# Fitting a helical minibinder to Asl3253

The starting design was a 90-residue minibinder that laid its first two helices against a largely helical surface of Asl3253, a protein from Nostocaceae. All structures and changes in binding described here were computed, not measured.

Target sequence, possibly a single domain: MLYIYGMGVRTCPCFLAQYKLILISMIKLDQFLKLVGIAPTGGQAKLMIMDGDVKVNGAVETRRGRKLVSSDRVTVAGQVFEVGDVISSSAND

Starting binder sequence: DMEKEMEDVLKLVIVRLQDDEEEYRNFVKKMFRDMASGLSLKELRMMAKVAKNMKKKVKKEKMSKKKRKKIIKAIEFILSNLEYLIKKNQ

Co-folded model of the target and the binder:
């Protein structure tokens, strides 16, 4: 039985991935908008959300405190962000 | 890529730390303590280096003084926790 001898293939998102999942589950919609740079402050993020400028999974979301999961998609400012991809794309850059 | 994973974790922590909530700060302390039990000393030092590099980048980025101050405060809180854990595990 041959192991592929550590070619750097990370088939298990290891130890740190569990913490990313926990932290993502603690991120609210307004915090996500700050993370991606759409809103400079939580107050501005709140206003955008309450004004109906933000969609989650294709539906307008007006709750700033909507908890996000990695499979959620956020649409705002003509852009679509997949929550899980936002974290992964920083690794791809 | 471990550095990228560390950066991803730290970015998420920084976002919530900017709200400056005691409950979240306490969660972060517990999380780093738990994380340290599964990371080597070398990996803890690497995470501290990633946090220091993020602080350096933030000082150069175009942003308001208020936002910069909040982000720097968050990174310094992270570093204080990491440096404590590094010292504890020597």
């Amino acid at each position: 039985m041959l192991y592929i001898y550590g070619m750097g293939v990370r088939t298990c998102p290891c130890f740190l991935a569990q913490y990313k999942l926990i932290l993502i589950s603690m991120i609210k919609l307004d915090q996500f908008l700050k993370l991606v740079g759409i809103a400079p402050t939580g107050g501005q993020a709140k206003l955008m959300i309450m004004d109906g400028d933000v969609k989650v999974n294709g539906a307008v979301e007006t709750r700033r405190g909507r908890k996000l999961v990695s499979s959620d998609r956020v649409t705002v400012a003509g852009q679509v962000f997949e929550v899980g991809d936002v974290i992964s794309s920083s690794a791809n850059d | 890529d471990m550095e990228k994973e560390m950066e991803d974790v730290l970015k998420l922590v920084i976002v919530r730390l900017q709200d400056d909530e005691e409950e979240y700060r306490n969660f972060v302390k517990k999380m780093f303590r738990d994380m340290a039990s599964g990371l080597s000393l070398k990996e803890l030092r690497m995470m501290a280096k990633v946090a220091k590099n993020m602080k350096k980048k933030v000082k150069k980025e175009k942003m308001s003084k208020k936002k910069r101050k909040k982000i720097i405060k968050a990174i310094e809180f992270i570093l204080s926790n990491l440096e404590y854990l590094i010292k504890k595990n020597q």

On the binder's first helix, Glu5 and Asp8 formed salt bridges with target Lys20, Leu12 lay among mostly hydrophobic side chains, and Arg16 hydrogen-bonded to the backbone of target Met26. The second helix covered target Tyr19, Ile22, Leu23 and Met26, while the binder's loop residue Leu39 rested on target Phe15. Each candidate was compared with the incumbent, the best design up to that point.

## 1. Position 12

Think of phenylalanine in place of Leu12 as a predicted downgrade to binding. Leucine had nestled among target Lys20, Leu23, Ile24, Ile27 and Ile87. The candidate had no reliable pose, so poor accommodation of the larger, rigid ring was only an inference. Leucine stayed.

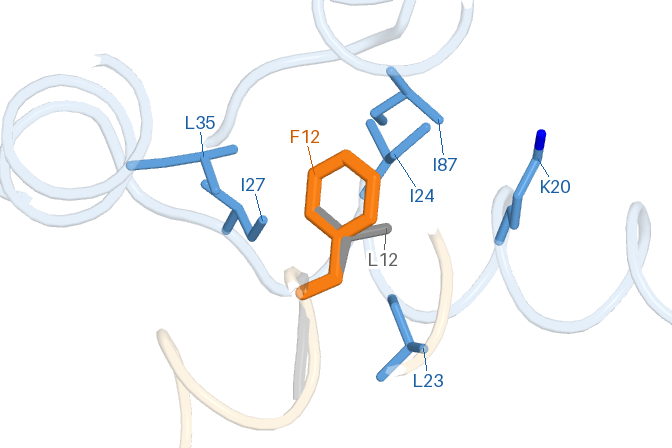
Phenylalanine (orange) in place of Leu12 (gray), overlaid on the earlier pose, with target residues including Leu23, Ile24 and Ile87 in blue. In every panel, a dashed line is a polar contact in that particular model; some don't hold up in repeat predictions, and the text doesn't count them.

## 2. Position 39

For glutamine in place of Leu39, the predicted consequence for complex formation was a loss. Leucine had leaned on target Phe15, and a polar amide probably suited that ring less well, although the candidate could not be placed with confidence.

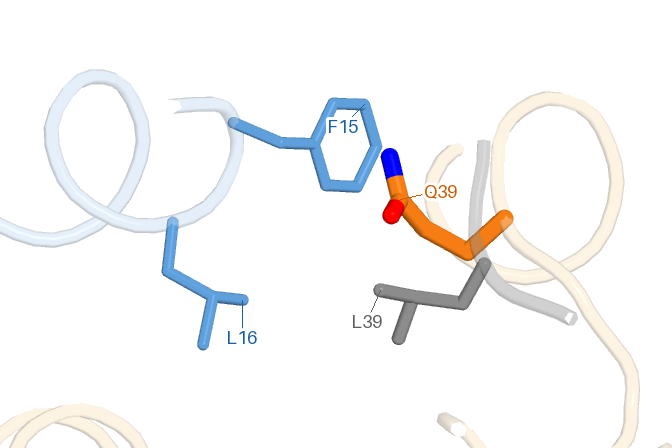
Glutamine in place of Leu39, overlaid on the earlier pose beside target Phe15 and Leu16.

## 3. Position 39

When lysine in place of Leu39 was introduced into the incumbent, modelled binding weakened. Again no dependable pose emerged. An amide and a charged group had now both fared worse than leucine, suggesting that target Phe15 favored a nonpolar neighbor. Neither mutation was kept.

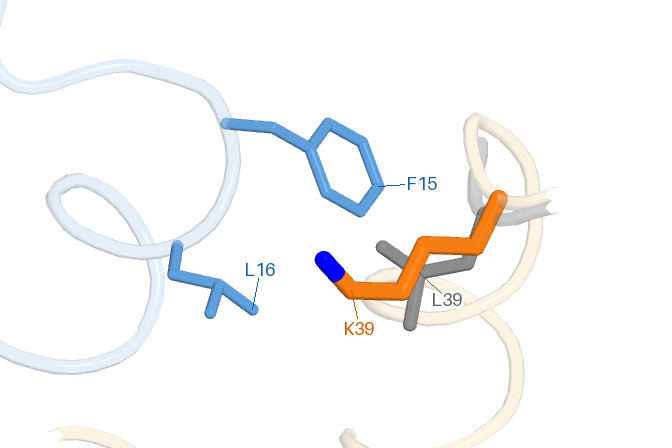
Lysine in place of Leu39, overlaid on the earlier pose beside target Phe15 and Leu16.

## 4. Position 39

Methionine in place of Leu39 amounted to a neutral mutation for predicted binding. It lay against target Phe15 as leucine had, supporting the idea that hydrophobic character mattered more here than exact shape. The starting design remained the incumbent.

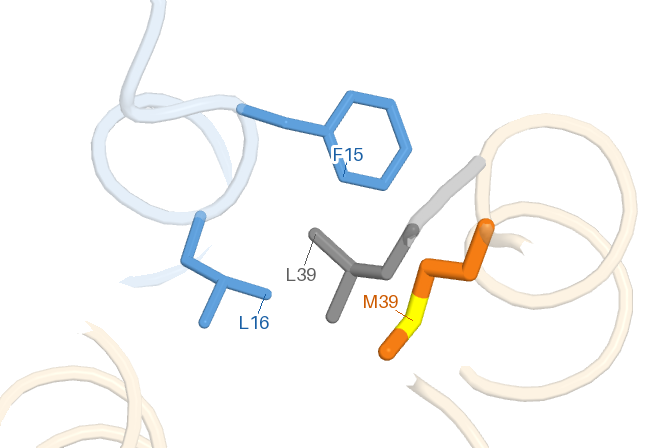
Methionine in place of Leu39, near target Phe15 and Leu16.

## 5. Positions 12 and 15

Glycine in place of Leu12, with asparagine in place of Val15, brought a computed loss in complex formation and was discarded. Leucine had filled a hydrophobic patch and valine had touched target Gln31; the new pose was uncertain. Glycine offers no side chain and tends to destabilize helices, but the pairing left neither mutation individually accountable.

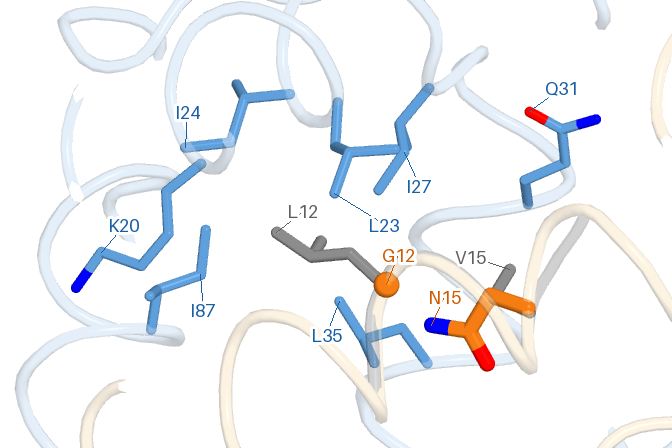
Glycine in place of Leu12 and asparagine in place of Val15, overlaid on the earlier pose near target Leu23, Ile27 and Gln31.

## 6. Position 27

With methionine in place of Phe27, predicted binding was essentially unchanged. The ring had contacted target Ile22 and Met26, whereas methionine reached only Met26. The binder shifted, losing the hydrogen bond from its Asp34 to target Tyr19 but gaining one from its Arg16 to the backbone of target Leu23. These changes may have balanced out, and phenylalanine was retained.

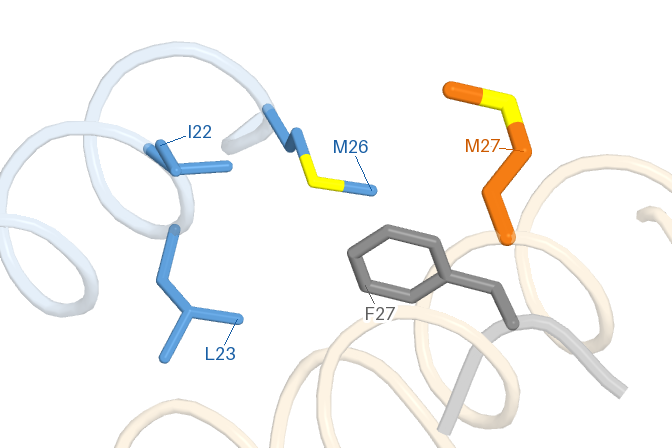
Methionine in place of Phe27, near target Ile22, Leu23 and Met26.

## 7. Position 2

Think of phenylalanine in place of Met2 as neutral for modelled binding. The ring preserved methionine's contact with target Leu16 and also reached Cys12. Touching more of the target brought no evident benefit, and the incumbent stood.

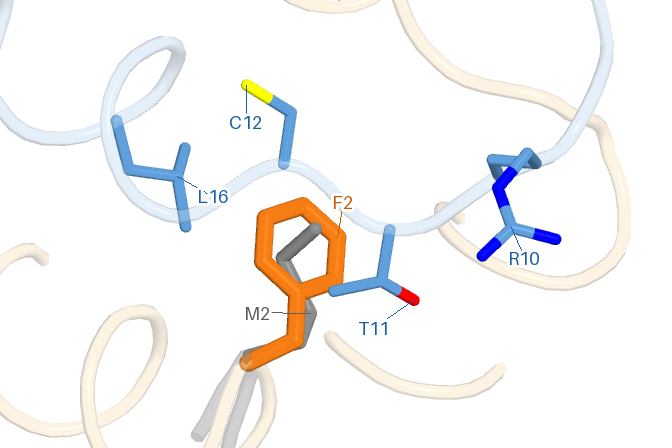
Phenylalanine in place of Met2, near target Cys12 and Leu16.

## 8. Position 16

For tyrosine in place of Arg16, the predicted consequence for complex formation was a gain. Arginine had hydrogen-bonded to the backbone of target Met26 and rested against Gln31. Tyrosine instead bonded to the backbones of target Leu23 and Ile27, while packing against both residues, Met26 and Gln31. Its ring and hydroxyl plausibly suited a site where nonpolar side chains surrounded accessible backbone groups.

Elsewhere, binder Asp19 gained a salt bridge to target Lys28, although binder Phe27 lost touch with target Ile22. This candidate became the incumbent.

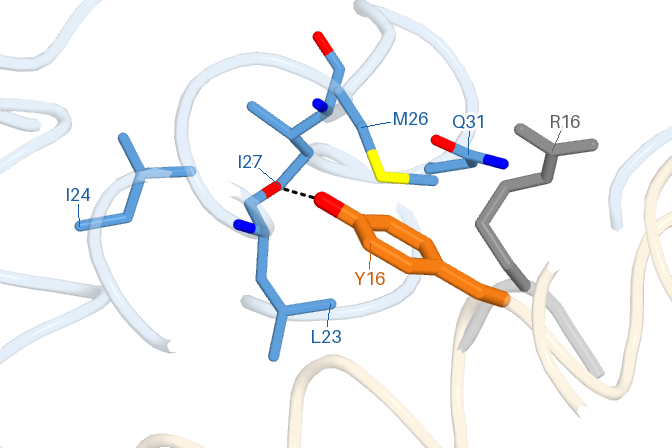
Tyrosine in place of Arg16, near target Leu23, Met26, Ile27 and Gln31.

## 9. Position 12

When alanine in place of Leu12 was introduced, expected binding weakened and no trustworthy pose remained. The incumbent's leucine, which was kept, contacted target Leu23 and Ile87. Alanine favors helices, so lost packing was a likelier explanation than a disrupted helix. Taken with the phenylalanine result, this suggested a site sensitive to size in both directions.

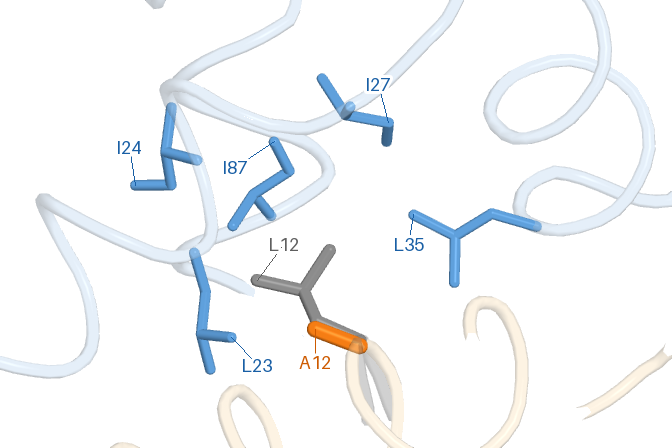
Alanine in place of Leu12, overlaid on the earlier pose near target Leu23 and Ile87.

## 10. Position 24

Glutamate in place of Tyr24 was a neutral mutation for predicted binding and was not adopted. Tyrosine had lain against target Met26, while glutamate only grazed target Lys28, forming no salt bridge. The aromatic contact appeared dispensable.

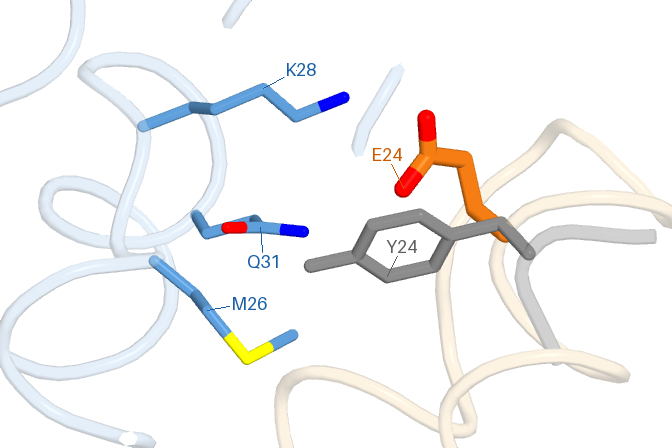
Glutamate in place of Tyr24, near target Met26, Lys28 and Gln31.

## 11. Positions 4 and 15

Glutamate in place of Lys4, with asparagine in place of Val15, made no appreciable difference to computed complex formation. Either residue at position 4 merely brushed the target's C-terminal end. Asparagine traded valine's packing against target Gln31 for a hydrogen bond to its backbone, while binder Glu5 lost its salt bridge to target Lys20. The pair was not kept, but tolerance of asparagine here hinted that glycine had been the larger problem in candidate 5.

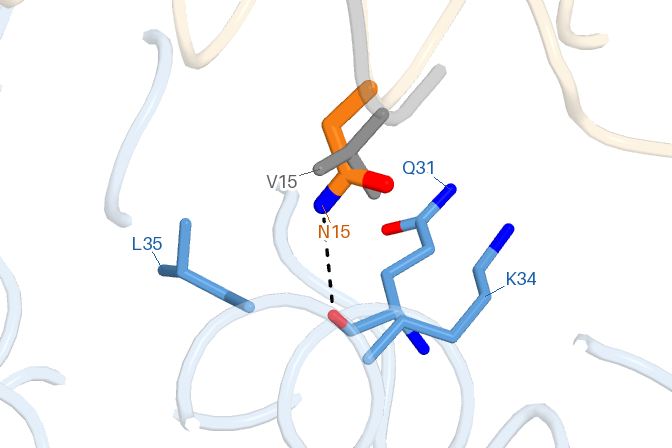
Asparagine in place of Val15, near target Gln31, Lys34 and Leu35.

## 12. Positions 15 and 24

When glycine in place of Val15 and isoleucine in place of Tyr24 were introduced together, predicted binding weakened. Glycine gave up valine's contact with target Gln31; isoleucine maintained contact with target Met26 and added Lys67. The pose moved, and binder Val9 and Val13 lost packing contacts. Glycine may have loosened the first helix, but its effect was not isolated. Both mutations were dropped.

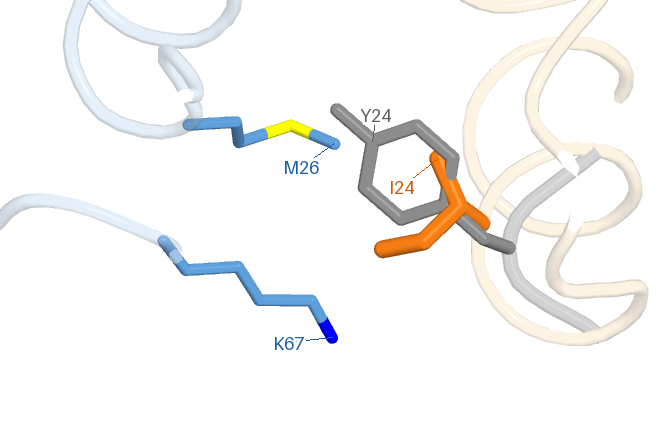
Isoleucine in place of Tyr24, near target Met26 and Lys67, with the earlier binder overlaid on the new pose.

## 13. Position 15

Think of lysine in place of Val15 as a downgrade to modelled binding. Valine's contact with target Gln31 disappeared, and lysine scarcely reached target Leu35. The long, charged side chain apparently found nothing to compensate, unlike asparagine with its hydrogen bond. Valine stayed.

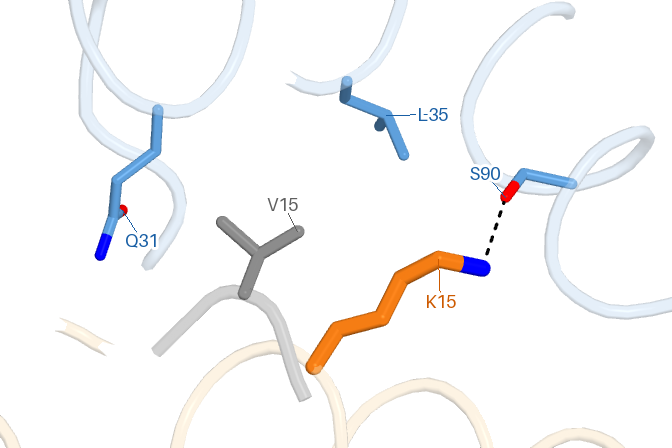
Lysine in place of Val15, near target Gln31, Leu35 and Ser90.

## 14. Position 8

Methionine in place of Asp8 brought a predicted gain in complex formation. Aspartate had formed a salt bridge with target Lys20, whereas methionine settled against target Ile87 and Ser90. Exposed salt bridges often contribute little because water competes for both charges, so covering nonpolar surface may have been the better trade. Met8 joined Tyr16 in the incumbent.

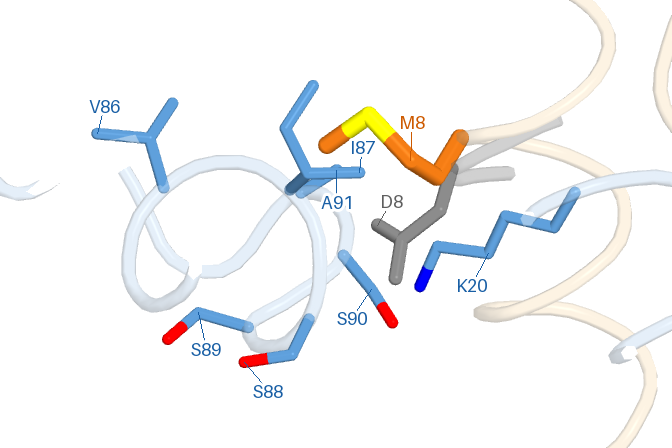
Methionine in place of Asp8, near target Lys20, Ile87 and Ser90.

## 15. Positions 24 and 67

With leucine in place of Tyr24 and leucine in place of Lys67, expected binding was essentially unchanged. In this incumbent, tyrosine had touched target Lys28 and hydrogen-bonded to Gln31, while the binder's lysine had bonded to the backbone of target Pro40. Neither leucine made substantial contact. Gains elsewhere, including a hydrogen bond from the backbone of binder Val28 to target Tyr19, may have compensated. The incumbent stood.

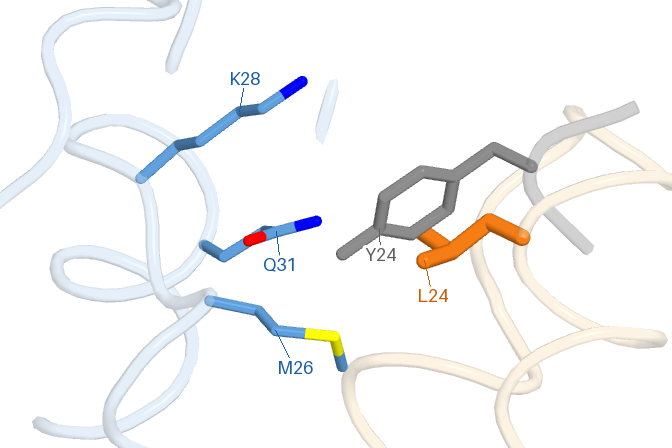
Leucine in place of Tyr24, near target Met26, Lys28 and Gln31.

## 16. Positions 5 and 9

Aspartate in place of Glu5, with isoleucine in place of Val9, amounted to an upgrade in predicted binding. The shorter acid preserved the salt bridge to target Lys20 and added packing against Leu16 and Lys20. Isoleucine retained valine's contacts with target Leu16, Tyr19 and Lys20, though not Leu23. Binder Met2 also gained contact with target Cys12 and Leu16. The first helix may have seated more snugly, but neither mutation could be credited alone. Both were carried forward.

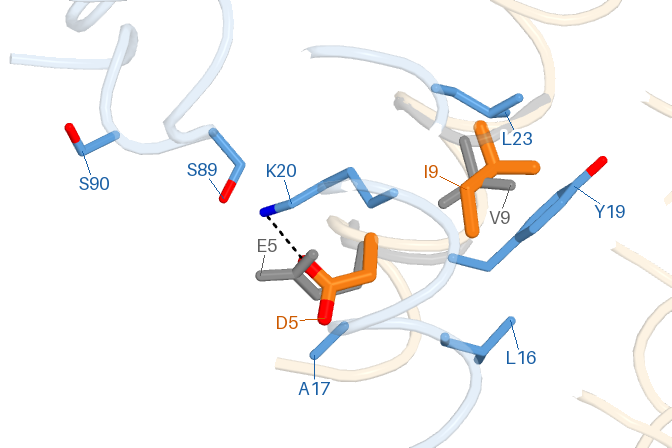
Aspartate in place of Glu5 and isoleucine in place of Val9, near target Leu16, Tyr19 and Lys20.

## The best design and what the target favored

Candidate 16, carrying Asp5, Met8, Ile9 and Tyr16, was the best overall. Its interface was confidently modelled, and its predicted binding was far better than the starting design's.

Final binder sequence: DMEKDMEMILKLVIVYLQDDEEEYRNFVKKMFRDMASGLSLKELRMMAKVAKNMKKKVKKEKMSKKKRKKIIKAIEFILSNLEYLIKKNQ

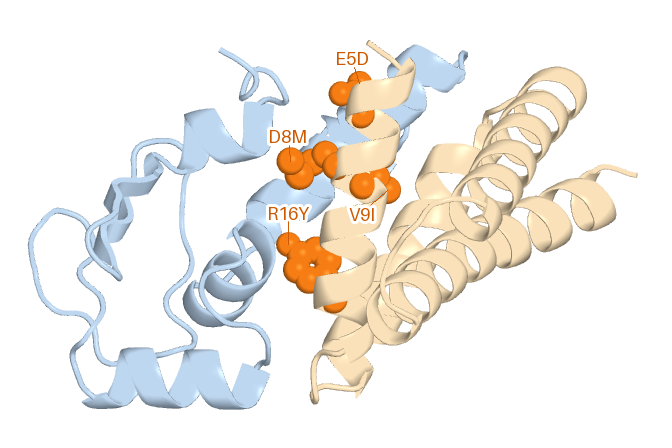
The final complex, with the target pale blue, the binder pale orange and side chains that differ from the start as orange spheres.

The predictions favored an interface built around the binder's first helix, with leucine at position 12 beside target Leu23 and tyrosine at 16 combining packing with hydrogen bonds to the target backbone. They preferred methionine to aspartate at 8, although its partner changed to target Lys20 in the final model. Aspartate at 5 and isoleucine at 9 were favored as a pair near target Leu16 and Lys20.

Beyond that helix, binder position 39 called for leucine or methionine against target Phe15, while 24 and 27 tolerated some change. The choices to avoid, by these predictions, were a much smaller residue or phenylalanine at 12, polar or charged residues at 39, lysine at 15, and probably glycine within the first helix.